A binder for this site on a bacterial MatP N-terminal domain-containing protein faces a mixed chemical problem. The surface is largely helical, and its aliphatic and aromatic side chains lie among charged and polar ones. Covering the nonpolar groups is generally favorable, whereas taking water away from their polar neighbors is costly unless the binder supplies new partners.

The target sequence is: MKVSNEDAQATAIYLLRAASRPAFWRDVPFDKKLEAVDSLNSIGRSPSELTEWINKYLTAEQINKLGTSIRQRRRRGYGVGKSITISDKAHRILKRLAEVDGCNLSEVIEKRLARAYKNTWDHK

The starting design, a 66-residue minibinder, is: NKFGPYDLEVKQDVSEEVLAELLRQLEKVAERGLEELAFAMRVGENAYMVLFSLEDGRWVAEVEED

Modelled complex:
């Protein structure tokens, strides 16, 4: 399997979540799991290093499951999220609004601030 | 050495010894600026697999005994 630049973030997150489960490894000795997980943390989002890691540690069945997960995420679109630091109060407001709207925090911002944002571009 | 005031939620019930090790490891994760990180650790004679993730400005740990 070859990891593309577009898929690198989703692949890394999938692998971290999978590799953190004991059932993923079956009968692999602890020291080997430690080595593999430490390696995965070190390579971050590098497509070439993720490709090497996948080919080294995953079985063909696991590679197929990874590929299916990535294709499904691609169909939904990748969110390229940005991290921001906000106050506890701001976070509580966004979380409550997300619950009311039935959506995530980014969607609250995109939807409820849309008019204000468009108004910044209006000419007089 | 200062252990910052990290807000950490652990999804599973864990012993005080396991919690102390999670907090020590969290300090290392936060220093690296990562938002998601897996690791394996030993506490006493038991081994654990852990996932840290940053969710809504706080850290969440998922822990399974190996």
């Amino acid at each position: 399997m070859k990891v593309s630049n577009e898929d690198a973030q989703a692949t890394a997150i999938y692998l971290l979540r999978a590799a953190s489960r004991p059932a993923f490894w079956r009968d692999v000795p602890f020291d080997k799991k430690l080595e593999a997980v430490d390696s995965l943390n070190s390579i971050g989002r590098s497509p070439s290093e993720l490709t090497e890691w996948i080919n080294k540690y995953l079985t063909a069945e696991q590679i197929n499951k990874l590929g299916t997960s990535i294709r499904q995420r691609r169909r939904r679109g990748y969110g390229v999220g940005k991290s921001i630091t906000i106050s506890d109060k701001a976070h509580r407001i966004l979380k409550r609004l997300a619950e009311v709207d039935g959506c995530n925090l980014s969607e609250v911002i995109e939807k409820r601030l849309a008019r204000a944002y468009k108004n910044t571009w209006d000419h007089k | 050495n200062k252990f910052g005031p990290y807000d950490l939620e652990v999804k599973q019930d864990v012993s005080e010894e396991v919690l102390a090790e999670l907090l020590r490891q969290l300090e290392k994760v936060a220093e690296r600026g990562l938002e998601e990180l897996a690791f394996a650790m030993r506490v006493g004679e038991n081994a654990y697999m852990v996932l840290f993730s940053l969710e809504d400005g706080r850290w969440v740990a998922e822990v399974e005994e190996d």

All structures here are predicted, and every change in binding is a computational assessment of those structures rather than a measurement. Each variant is made from, and compared with, the best design so far, called the baseline.

D66L has a strongly negative predicted effect. In the starting design, Asp66 sits in the binder's terminal loop and forms a salt bridge with target Lys33. With leucine there, the binder cannot be placed on the target with confidence. Loss of the charge pair is a plausible cause, since leucine is similar in shape but offers lysine no electrostatic partner.

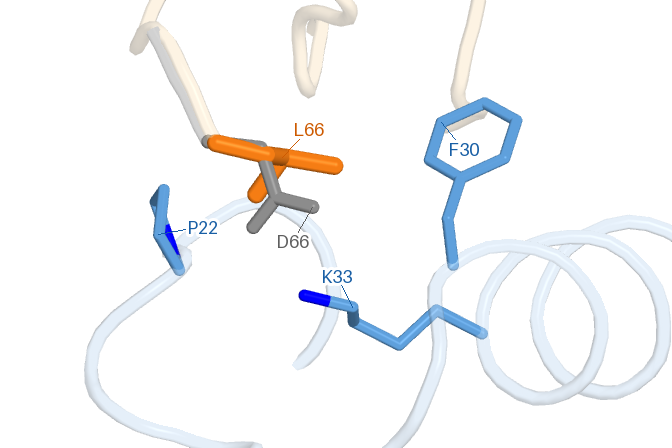
D66L laid onto the earlier design's pose, with the old side chain in gray, the new one in orange, and target Pro22, Phe30 and Lys33 in blue. The close-ups each come from a single predicted structure, whose polar contacts are dashed; the text counts only contacts that most of the models share.

For A38M, the predicted effect is also strongly negative. Binder Ala38, on strand 3, rests against target Leu16 and Ser20 while its backbone hydrogen-bonds to target Asn41. The variant has no reliable binding geometry. The strand probably lies too close to the target here to accommodate a long side chain.

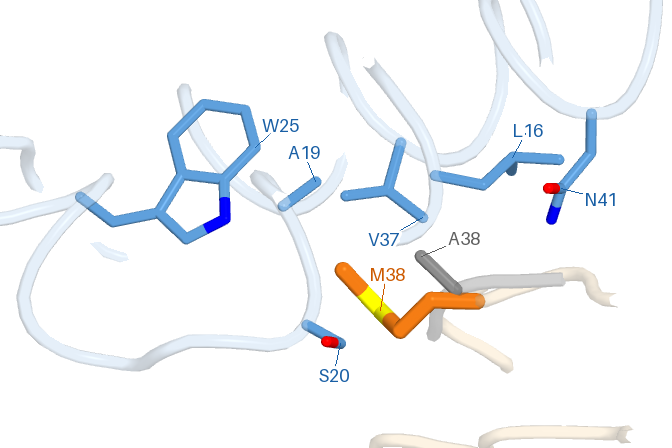
A38M with target Leu16, Ala19, Ser20, Trp25, Val37 and Asn41.

A40W gives a negative predicted effect. The methyl group of binder Ala40, further along strand 3, meets target Phe30 and Leu34. Tryptophan suits such neighbors in polarity, yet the modelled complex becomes uncertain, which suggests that its ring system is too large for the space.

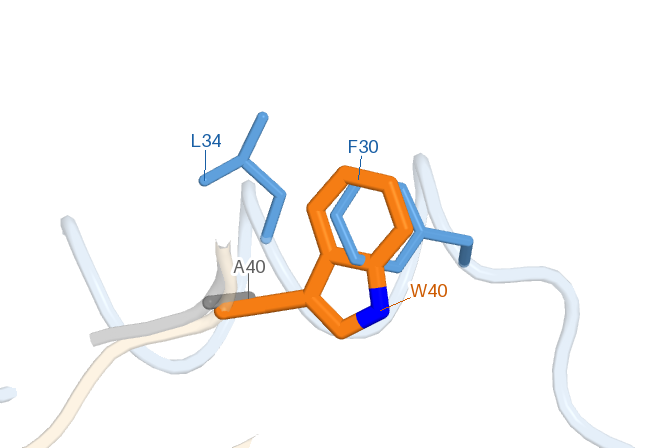
A40W superimposed on the earlier design's pose, beside target Phe30 and Leu34.

The predicted effect of R42I is large and negative. Binder Arg42, also on strand 3, lies against target Phe30, and no dependable pose emerges with isoleucine. Arginine can present a long chain and a flat guanidinium group to an aromatic ring, a contact that a shorter side chain may be unable to reproduce.

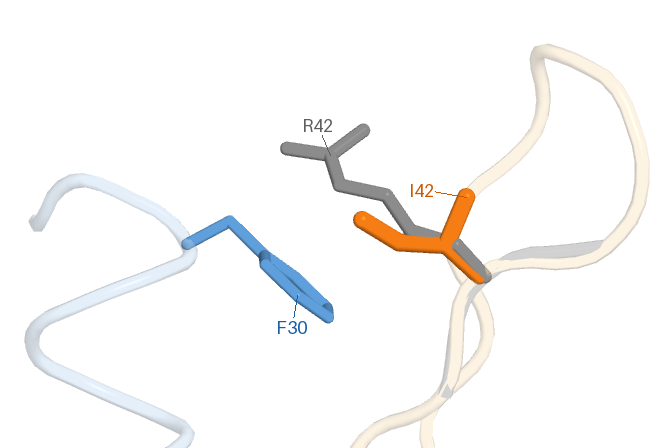
R42I laid onto the earlier design's pose, next to target Phe30.

E64N is about neutral in its predicted effect. On strand 5, binder Glu64 forms a salt bridge with target Arg21 and contacts Pro22. Asparagine keeps the proline contact and trades the salt bridge for a hydrogen bond to the backbone of target Ser20. One polar interaction appears to compensate for the other, and the starting design remains the baseline.

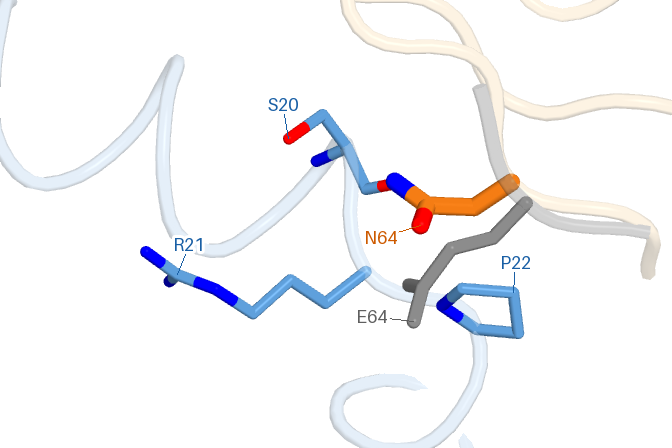
E64N with target Ser20, Arg21 and Pro22.

With L37A, the predicted effect is positive. Binder Leu37, on strand 3, sits against target Asn41, whereas alanine only grazes Asn41 and Leu16. Reduced contact does not itself explain the gain, although removing a bulky nonpolar group from beside a polar amide may let the strand settle more comfortably. L37A is carried forward into the baseline.

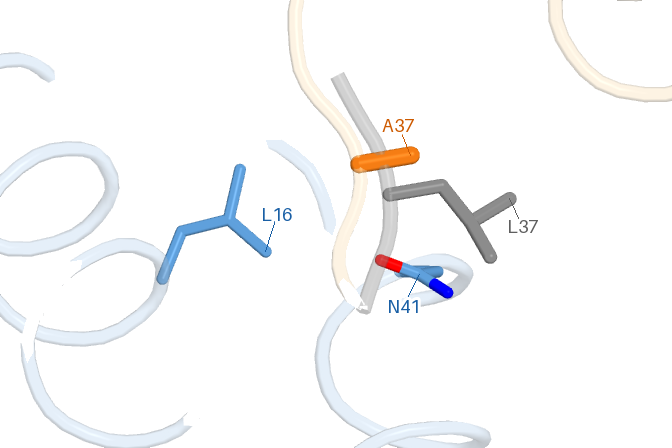
L37A with target Leu16 and Asn41.

G57L produces a strongly negative predicted effect. Binder Gly57 lies in a loop and has no persistent contact with the target, yet the leucine variant cannot be confidently positioned. No lost contact at this residue accounts for the result. The loop may need a backbone conformation that favors glycine, or there may be no room for a side chain.

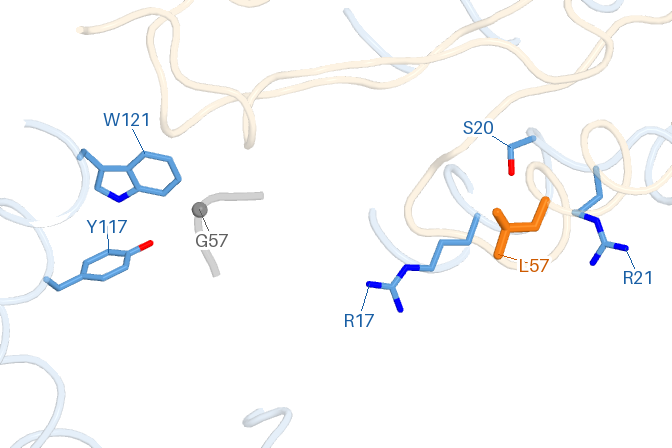
G57L overlaid on the earlier design's pose, with target Arg17, Ser20, Arg21, Tyr117 and Trp121.

D56E has essentially no predicted effect. Neither aspartate nor glutamate at this binder loop position engages the target steadily, and the substitution preserves the charge while adding only a methylene group. The baseline keeps Asp56.

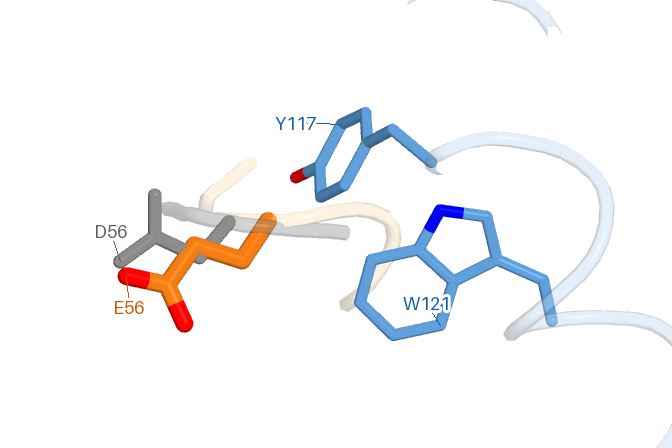
D56E with target Tyr117 and Trp121.

For M49Q, the predicted effect is negative by a wide margin. In the baseline, binder Met49 extends from strand 4 to target Pro22. Glutamine has a comparable reach, but the variant's placement is unreliable. A likely reason is that an amide is more costly than a thioether to bury against the nonpolar proline ring.

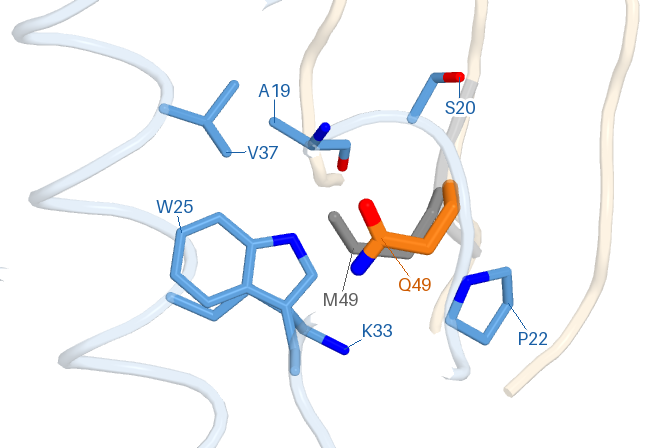
M49Q with target Ala19, Ser20, Pro22, Trp25, Lys33 and Val37.

M49H likewise has a strongly negative predicted effect. The methionine contact with target Pro22 again gives way to a poorly defined complex. Histidine and glutamine differ in shape but are both polar, so together they suggest that this position needs a nonpolar side chain, perhaps also a flexible one.

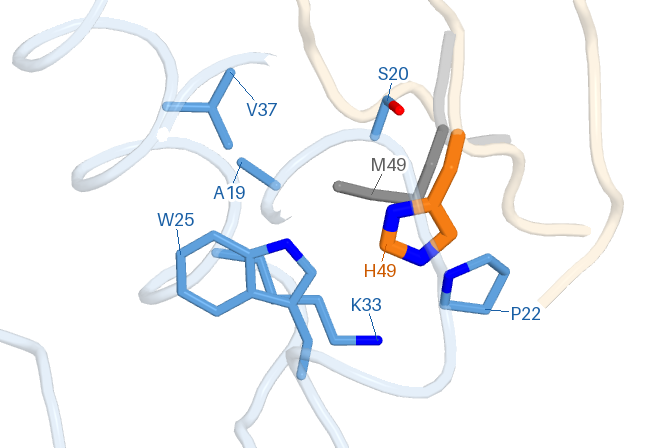
M49H with target Ala19, Ser20, Pro22, Trp25, Lys33 and Val37.

The predicted effect of R42S is negative. Serine only brushes target Phe30, the ring that binder Arg42 lies against. This agrees with the isoleucine result in pointing to arginine's reach and shape as the useful features, since neither a shorter nonpolar residue nor a small polar one replaces it.

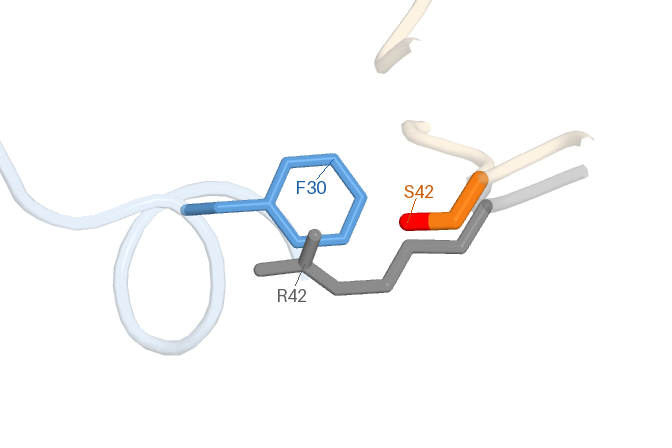
R42S beside target Phe30.

D66M carries a large negative predicted effect. The salt bridge from binder Asp66 to target Lys33 is removed, and no trustworthy pose remains. Flexible methionine fails as branched leucine does, strengthening the inference that the negative charge matters.

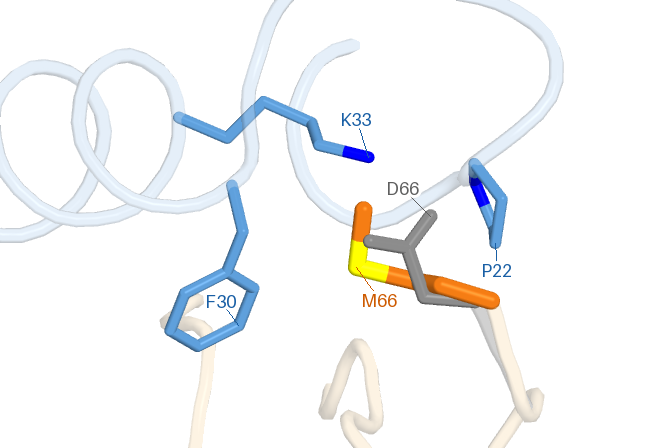
D66M placed on the earlier design's pose, with target Pro22, Phe30 and Lys33.

E36I has a strongly positive predicted effect. Binder Glu36, on strand 3, contacts target Leu16 and forms a salt bridge with Arg17, and isoleucine retains only the leucine contact. Elsewhere, binder Leu51 gains contact with target Leu16 and binder Glu62 pairs with target Arg17, while binder Ala38 loses its contact with target Ser20. The gain plausibly comes from a more hydrophobic enclosure of Leu16. E36I joins L37A in the baseline.

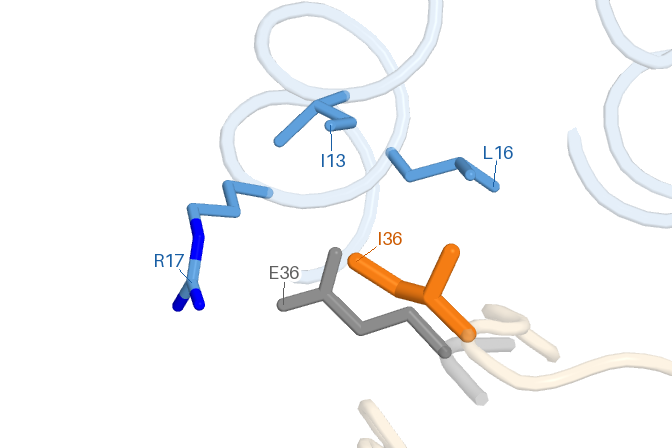
E36I with target Ile13, Leu16 and Arg17.

F39V yields a positive predicted effect. At this strand 3 position of the binder, phenylalanine and valine both make only marginal contact with target Val37, and the variant loses the salt bridge between binder Glu62 and target Arg17. The contacts therefore do not explain the improvement, though valine's preference for β-strands may contribute. The baseline becomes E36I/L37A/F39V.

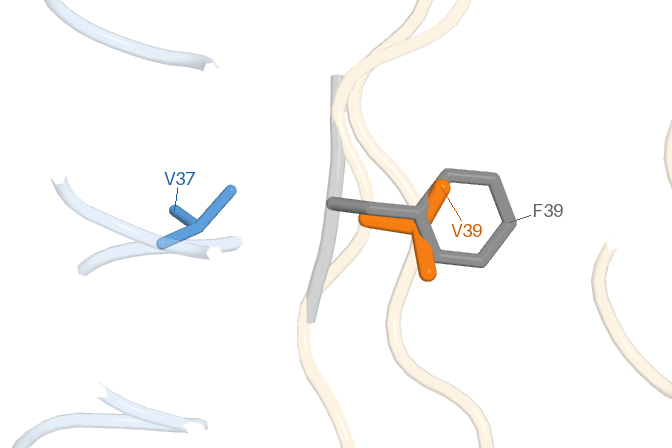
F39V near target Val37, with the old binder laid onto the new pose.

With E62Q, the predicted effect is roughly neutral. Binder Glu62, on strand 5, now only skims target Arg17, and glutamine makes no lasting target contact. The charge appears to contribute little in this background, and the substitution is not retained.

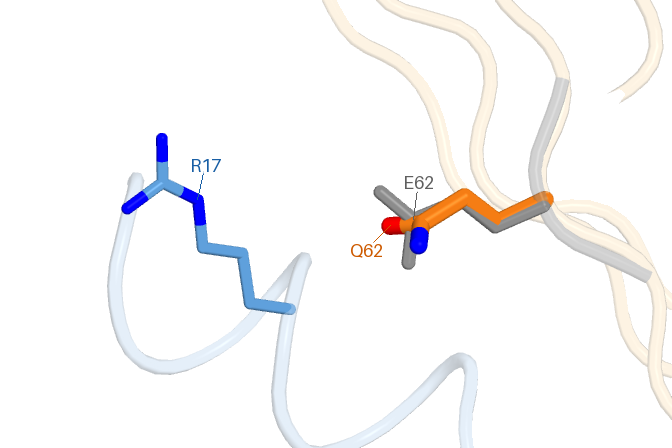
E62Q beside target Arg17.

The predicted effect of D66W is strongly negative. Tryptophan replaces the salt bridge to target Lys33 with packing against target Pro22, Trp25, Phe30 and Lys33. Meanwhile, binder Met49 loses contact with target Pro22 and Lys33 and gains target Val37, which binder Ala38 no longer reaches. The large ring thus seems to disturb existing packing, and, as with leucine and methionine, nonpolar surface does not make up for the missing charge.

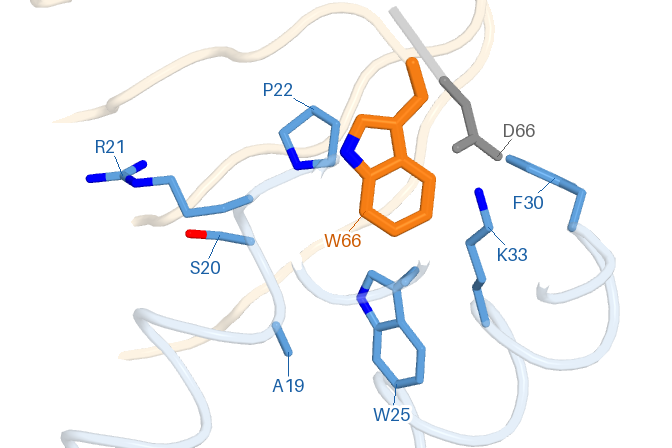
D66W with target Ala19, Ser20, Arg21, Pro22, Trp25, Phe30 and Lys33.

The best design overall is E36I/L37A/F39V, which has a confidently modelled interface and far better predicted binding than the start. Its sequence is: NKFGPYDLEVKQDVSEEVLAELLRQLEKVAERGLEIAAVAMRVGENAYMVLFSLEDGRWVAEVEED

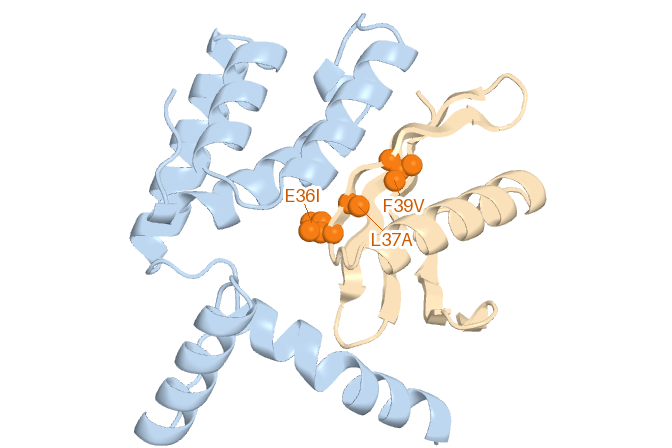
The whole final complex, with the target in pale blue, the binder in pale orange, and the side chains that differ from the start as orange spheres.

The predictions favor a binder that lays a closely fitting, largely nonpolar sheet against the target helices. On strand 3, they favor small side chains at Ala38, which meets target Val37 and hydrogen-bonds through its backbone to Asn41, and at Ala40, which faces target Phe30 and Leu34. Hydrophobic residues are preferred at binder Ile36, against target Leu16, and at binder Met49, against target Ser20, Pro22 and Lys33. Alanine at binder position 37 and valine at 39 fare better than the larger residues they replace. Binder Arg32, Leu34, Ala47 and Leu51 also contact the target in the final model, but no variant tests them.

Among the binder's charged residues, the predictions favor keeping Asp66 opposite target Lys33 and the long Arg42 against target Phe30. Position 64 accepts either glutamate or a hydrogen-bonding asparagine, and positions 56 and 62 tolerate the conservative changes tried. The changes predicted to weaken binding, and so best avoided, are bulk at 38 or 40, polar residues at 49, shorter side chains at 42, nonpolar replacements at 66, and leucine in place of the loop glycine at 57.